The target is a VRR-NUC domain-containing protein from Enterococcus.

Target sequence: MVTDMQSEQSIQNEILIELSKKGYKAFRTNAGKVRTESGGVIKLLPKGHFDIYGYNPNDQTVFYIEVKNAKGKARPEQITFHKVLQKDGIVHGIARSAMDALMIVEEKIVGWGF

Starting nanobody, numbered sequentially along its chain: QLQLVETGGGLVKPGGSLRLSCVVSGFTVGSYAMAWVRQAPGKELEWVSSILSRYGAIYYEDSVKGRFTISTDNAKNTLYLQMSSLKPEDTAVYYCARWVRAGEPHAYWGQGTQVTVSS

Predicted starting complex, target first:
Amino acid sequence: MVTDMQSEQSIQNEILIELSKKGYKAFRTNAGKVRTESGGVIKLLPKGHFDIYGYNPNDQTVFYIEVKNAKGKARPEQITFHKVLQKDGIVHGIARSAMDALMIVEEKIVGWGF
Amino acid sequence: QLQLVETGGGLVKPGGSLRLSCVVSGFTVGSYAMAWVRQAPGKELEWVSSILSRYGAIYYEDSVKGRFTISTDNAKNTLYLQMSSLKPEDTAVYYCARWVRAGEPHAYWGQGTQVTVSS
């Protein structure tokens, strides 16, 4: 049994808190996983969308963060989404901690962890 | 002008060790996300390890964890990959790269250094 591995939900919560502390606007995208498309409080991306998205209000750049615990791996549909973001030069990556997410966003890294 | 120059490759027997170096000019190595990637004959590029020293962020591909160590030396503006317990499967050209950021046209790559692990 994994006793030291932080859950993806817990990591997501930390990411949102730490991004907010730095003045970024960030939102979860996976609320209501078995819901109708009315998880459509937000116009949702297709299957393979990342867990967190947001923007830097100072320069209007957008970012997408996929959250994984220490052992998690990107699924094929997430790799497809990554390739679209990569081609467009959009800040994104896999974060396994709040530090990862801050690094990706602040340093505007494209494709971290893919 | 940005340059990344890899050295330290060579022929080594299984179980052996090598240290790859990447001397960087045009930017401070510790201030940017850096990576080692490799390409085995007939295979696609494979990410090996990444570092951003300023954030203390270090990650490894699963097959190299515990065997490879990535590090930087800001005084020499050099990225290292210390490789130990080398296996024939590690045979590849190893490239030093600066991770691409939004607004940049592409990642920056070195020319590569050949590592060959064979009996």

All structures and binding changes here are computed predictions, not measurements.

## Variant 1

Problem: In the binder's CDR3, A102 makes a backbone-to-backbone hydrogen bond with target K108. True or false: A102R would outperform the starting design.

Solution: False, it is predicted to underperform. No reliable pose emerges, so the cause is unclear.

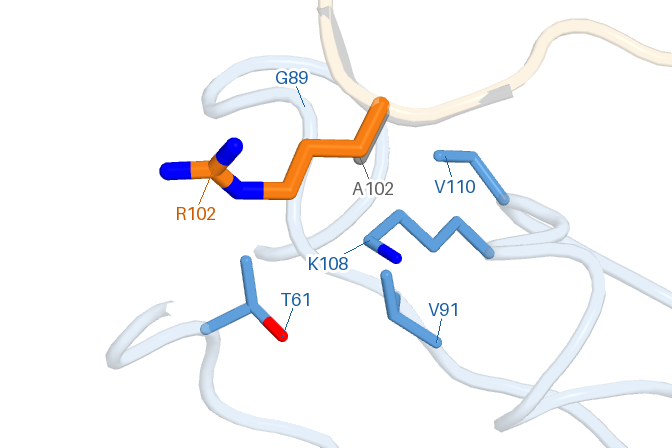
A102R, old side chain gray and new orange, with target T61, G89, V91, K108 and V110 in blue. Only one of the repeated predictions is pictured each time, with dashes for its possible hydrogen bonds; the text follows the consensus of the predictions, so the two can differ.

## Variant 2

Problem: In CDR2, S50 rests against target W112, and R54 forms a salt bridge with target E107. Does S50A+R54I weaken or strengthen the association?

Solution: It weakens the predicted association. The pose is uncertain; isoleucine cannot form a salt bridge, but either mutation could be responsible.

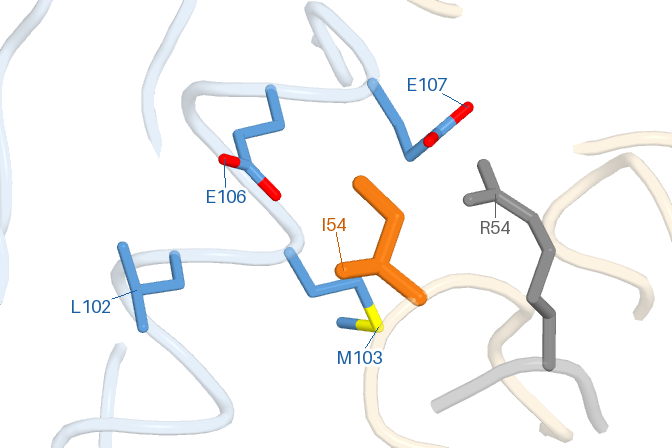
R54I, overlaid on the earlier pose, with target L102, M103, E106 and E107.

## Variant 3

Problem: S31 in CDR1 grazes target E107, while binder A102 bonds to target K108. Does S31V+A102G reduce affinity?

Solution: Yes, predicted affinity falls sharply, with no dependable pose. Glycine may loosen CDR3, though the two effects cannot be separated.

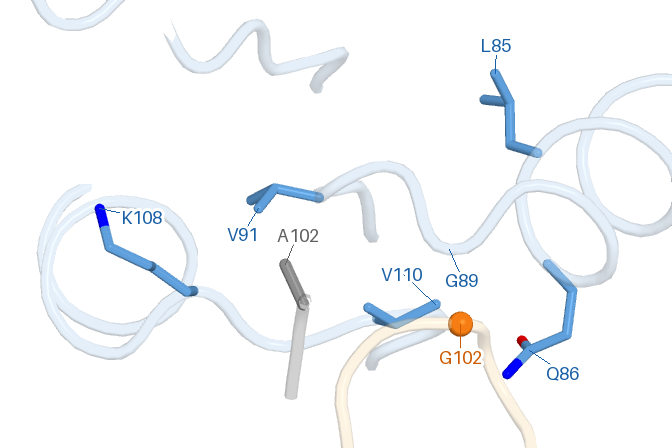
A102G, overlaid on the earlier pose, with target residues including V91, K108 and V110.

## Variant 4

Problem: Y55 in CDR2 lies against target M99, M103 and E107, hydrogen bonding to E106 and E107. True or false: Y55V would outperform the starting design.

Solution: False, it is predicted to do far worse. No pose is trustworthy, but losing both ring and hydroxyl is a plausible cause.

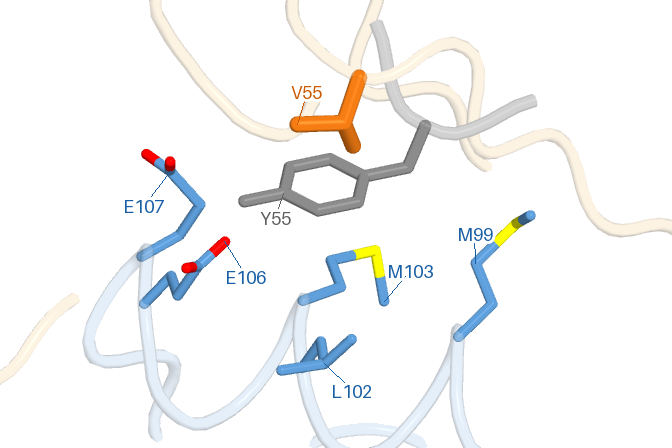
Y55V with target M99, L102, M103, E106 and E107.

## Variant 5

Problem: L52 in CDR2 touches target M103. Does L52F weaken or strengthen the association?

Solution: It strengthens the modelled association and becomes the best design so far. F52 reaches target M103, E107 and I109, and binder Y59 gains target R96. The broader packing may outweigh binder Y55's lost hydrogen bond to target E106.

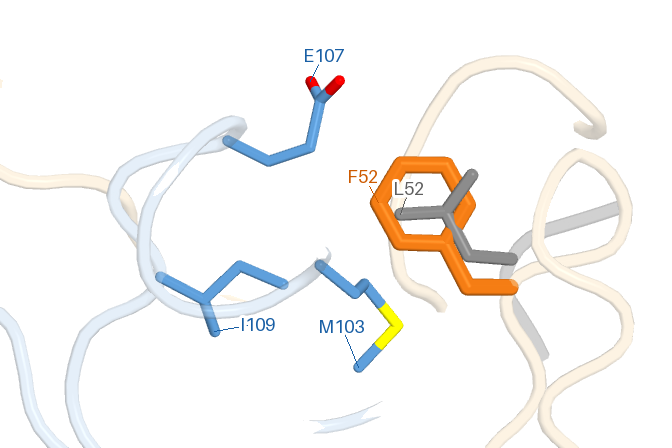
L52F with target M103, E107 and I109.

## Variant 6

Problem: V100 in CDR3 meets target V110 through packing and a backbone hydrogen bond. Does V100Q reduce affinity?

Solution: No, predicted affinity increases, and the mutation is kept. Glutamine makes the same contacts, so they do not explain the gain.

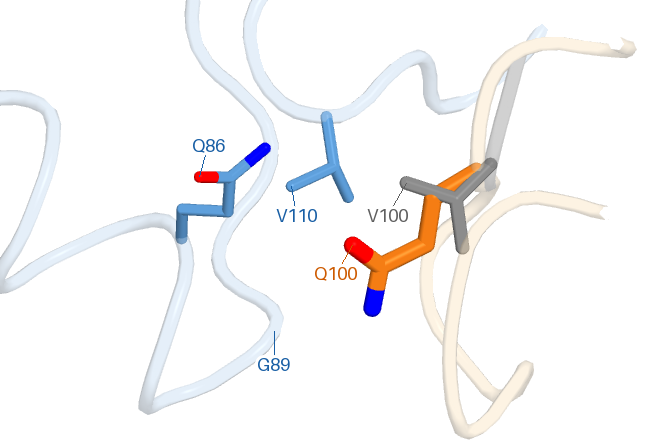
V100Q with target Q86, G89 and V110.

## Variant 7

Problem: Binder F52 covers target M103, E107 and I109, and binder Q100 holds target V110. True or false: F52H+Q100R would outperform the best design so far.

Solution: True, it is predicted to bind better, and both mutations carry forward. H52 touches only target M103, but binder Y55 regains its bond to target E106. R100 keeps the V110 contacts and adds a hydrogen bond to the target's Q86 backbone. These bonds may help, though neither mutation can claim the credit alone.

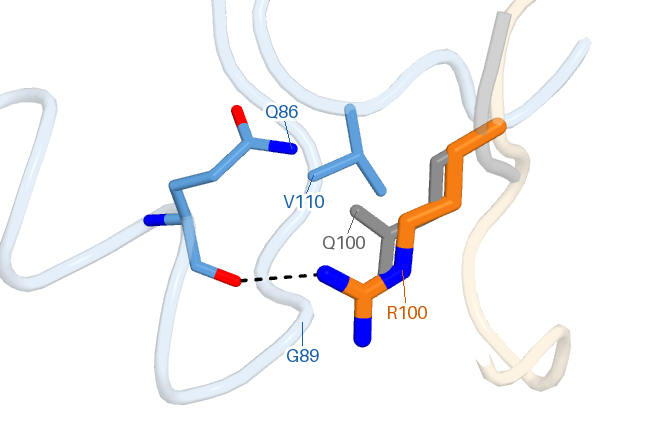
Q100R with target Q86, G89 and V110.

## Variant 8

Problem: Binder R54 pairs with the negative charge of target E107. Does R54K weaken or strengthen the association?

Solution: It does neither appreciably in the prediction, so R54 stays. Lysine preserves the salt bridge, suggesting that either positive side chain serves.

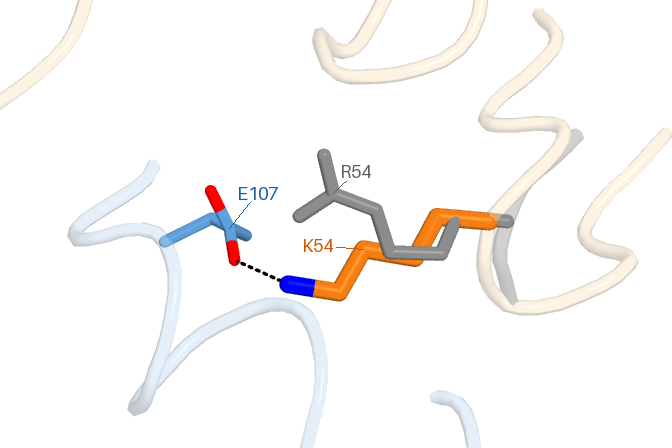
R54K with target E107.

## Variant 9

Problem: Binder Y55 now spans target M99, L102, M103, E106 and E107, bonding to both glutamates. Does Y55D reduce affinity?

Solution: Yes, computed affinity drops steeply. D55 touches only target M99, binder R54 switches its salt bridge from target E107 to E106, and binder A57 and Y59 lose some packing. A short, acidic side chain probably suits neither the methionines nor the glutamates.

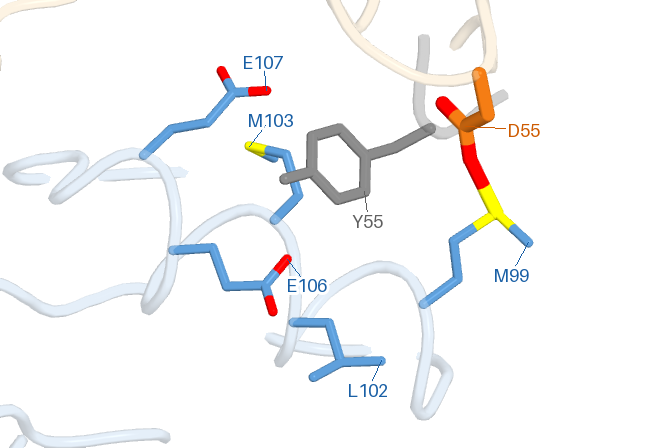
Y55D with target M99, L102, M103, E106 and E107.

## Variant 10

Problem: Binder Y55 covers that same helical patch. True or false: Y55V, now alongside H52 and R100, would outperform the best design so far.

Solution: False, it is expected to underperform. Valine retains target M99 and M103 but reaches neither glutamate. A new hydrogen bond from binder H52 to target E107 apparently cannot compensate.

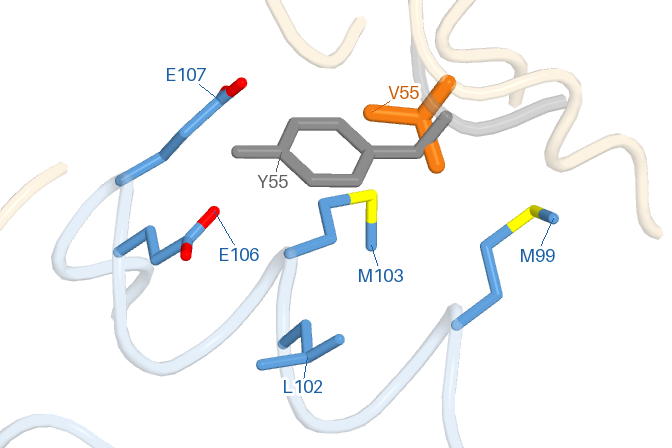
Y55V with target M99, L102, M103, E106 and E107.

## Variant 11

Problem: Binder Y55 bonds to the target glutamates; Y59, also in CDR2, contacts target R96, D100 and W112, hydrogen bonding to D100. Does Y55R+Y59G weaken or strengthen the association?

Solution: It weakens the computed association. R55 forms salt bridges with target E106 and E107 but gives up M99 and L102, while G59 makes no lasting contact. Lost aromatic packing at either position may outweigh the new charge pairs.

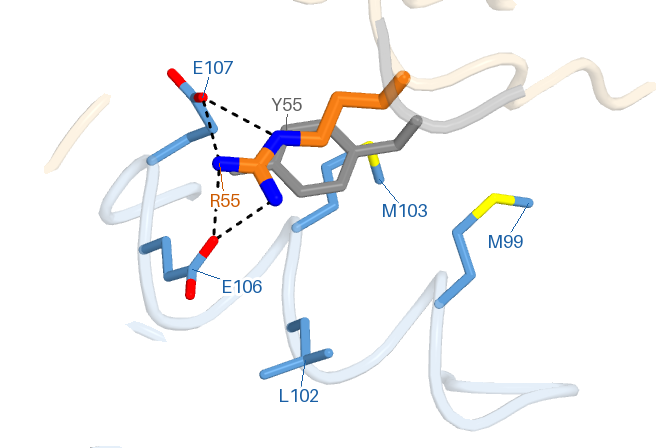
Y55R with target M99, L102, M103, E106 and E107.

## Variant 12

Problem: Binder R54 pairs with target E107, and R101 in CDR3 only brushes target E107 through V110. Does R54V+R101E reduce affinity?

Solution: Yes, predicted affinity decreases greatly. V54 touches target E106 and E107 and bonds to the latter through its backbone, but the salt bridge is gone, and E101 remains peripheral. Removing two positive charges and adding a negative one probably suits this acidic patch poorly.

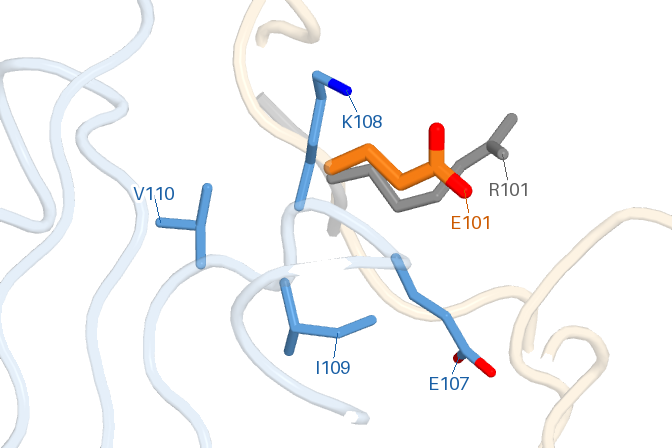
R101E with target E107, K108, I109 and V110.

## Variant 13

Problem: W99 in CDR3 sits against target loop residues I109, G111 and W112. True or false: W99L would outperform the best design so far.

Solution: False, the prediction is roughly a tie, and W99 stays. Leucine still meets target I109 and W112, which may suffice, while binder Y59 trades target R96 and D100 for G113.

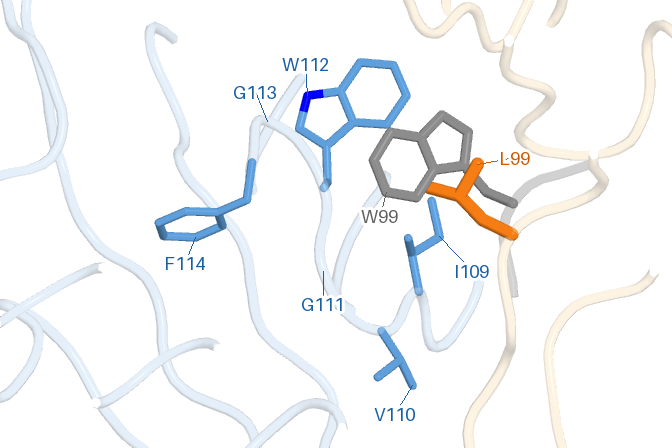
W99L with target I109 through F114.

## Variant 14

Problem: Binder H52 leans on target M103. Does H52V weaken or strengthen the association?

Solution: It weakens the modelled association. V52 adds target W112 and binder R101 gains a salt bridge to target E107, but binder A33 loses W112, and binder Y55 loses target M99 and its bond to E107. A ring at position 52 may support these neighbours better.

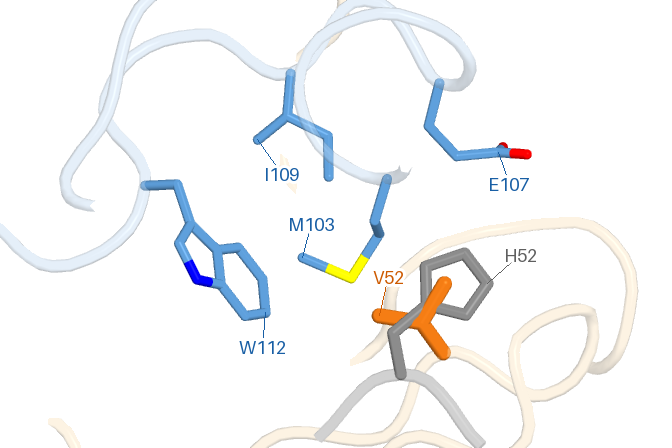
H52V with target M103, E107, I109 and W112.

## Variant 15

Problem: Binder W99 contacts target I109, G111 and W112, while binder R100 holds target Q86 and V110. Does W99V+R100N reduce affinity?

Solution: Yes, predicted affinity decreases. V99 merely skims target I109 and V110, and N100 keeps only the backbone bond to V110. Either side chain may be too short.

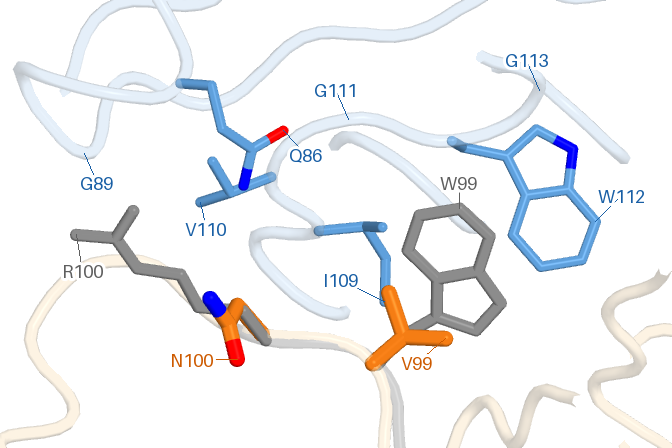
W99V+R100N with target Q86, G89 and I109 through G113.

## Variant 16

Problem: Binder R100 bonds to the backbones of target Q86 and V110 and lies against V110. True or false: R100S would outperform the best design so far.

Solution: False, it is predicted to underperform. Serine keeps the V110 backbone bond but loses the packing and the Q86 bond, suggesting that reach matters here.

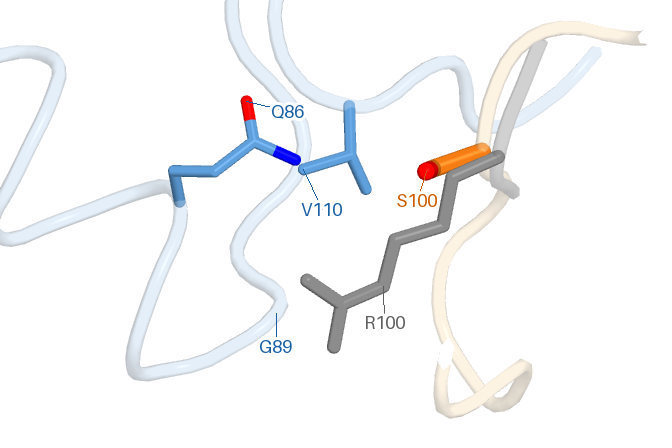
R100S with target Q86, G89 and V110.

## What the predictions favor

The best design overall is variant 7, which differs from the start by L52H+V100R and is predicted to bind far better.

Final sequence: QLQLVETGGGLVKPGGSLRLSCVVSGFTVGSYAMAWVRQAPGKELEWVSSIHSRYGAIYYEDSVKGRFTISTDNAKNTLYLQMSSLKPEDTAVYYCARWRRAGEPHAYWGQGTQVTVSS

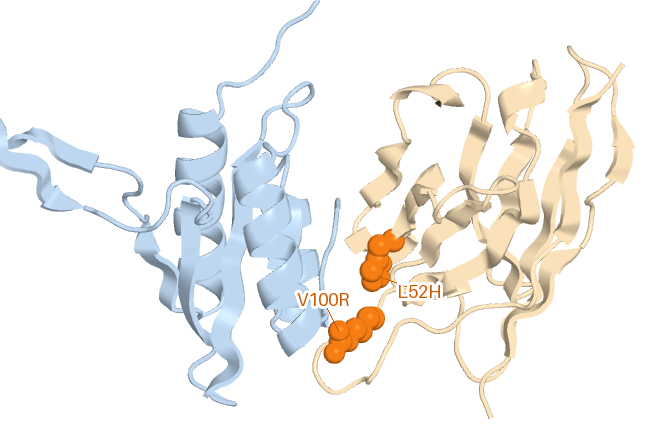
The final complex, target pale blue and binder pale orange, with the L52H and V100R side chains as orange spheres.

Against the target's helical patch from M99 to E107, the predictions favor a CDR2 with rings and positive charge: tyrosine at 55 for packing and hydrogen bonds, arginine or lysine at 54, and histidine or phenylalanine at 52. Binder Y59 extends the interface to target R96, D100 and W112, though it is never tested alone.

Along the target loop from K108 to W112, they favor a sizeable hydrophobic side chain at binder position 99, tryptophan or leucine, and a long polar one at 100, where arginine reaches target Q86.

They disfavor small or acidic residues at binder position 55, valine at 52, serine at 100 and arginine in place of A102. Paired mutations also suggest avoiding the loss of positive charge near the target's glutamates.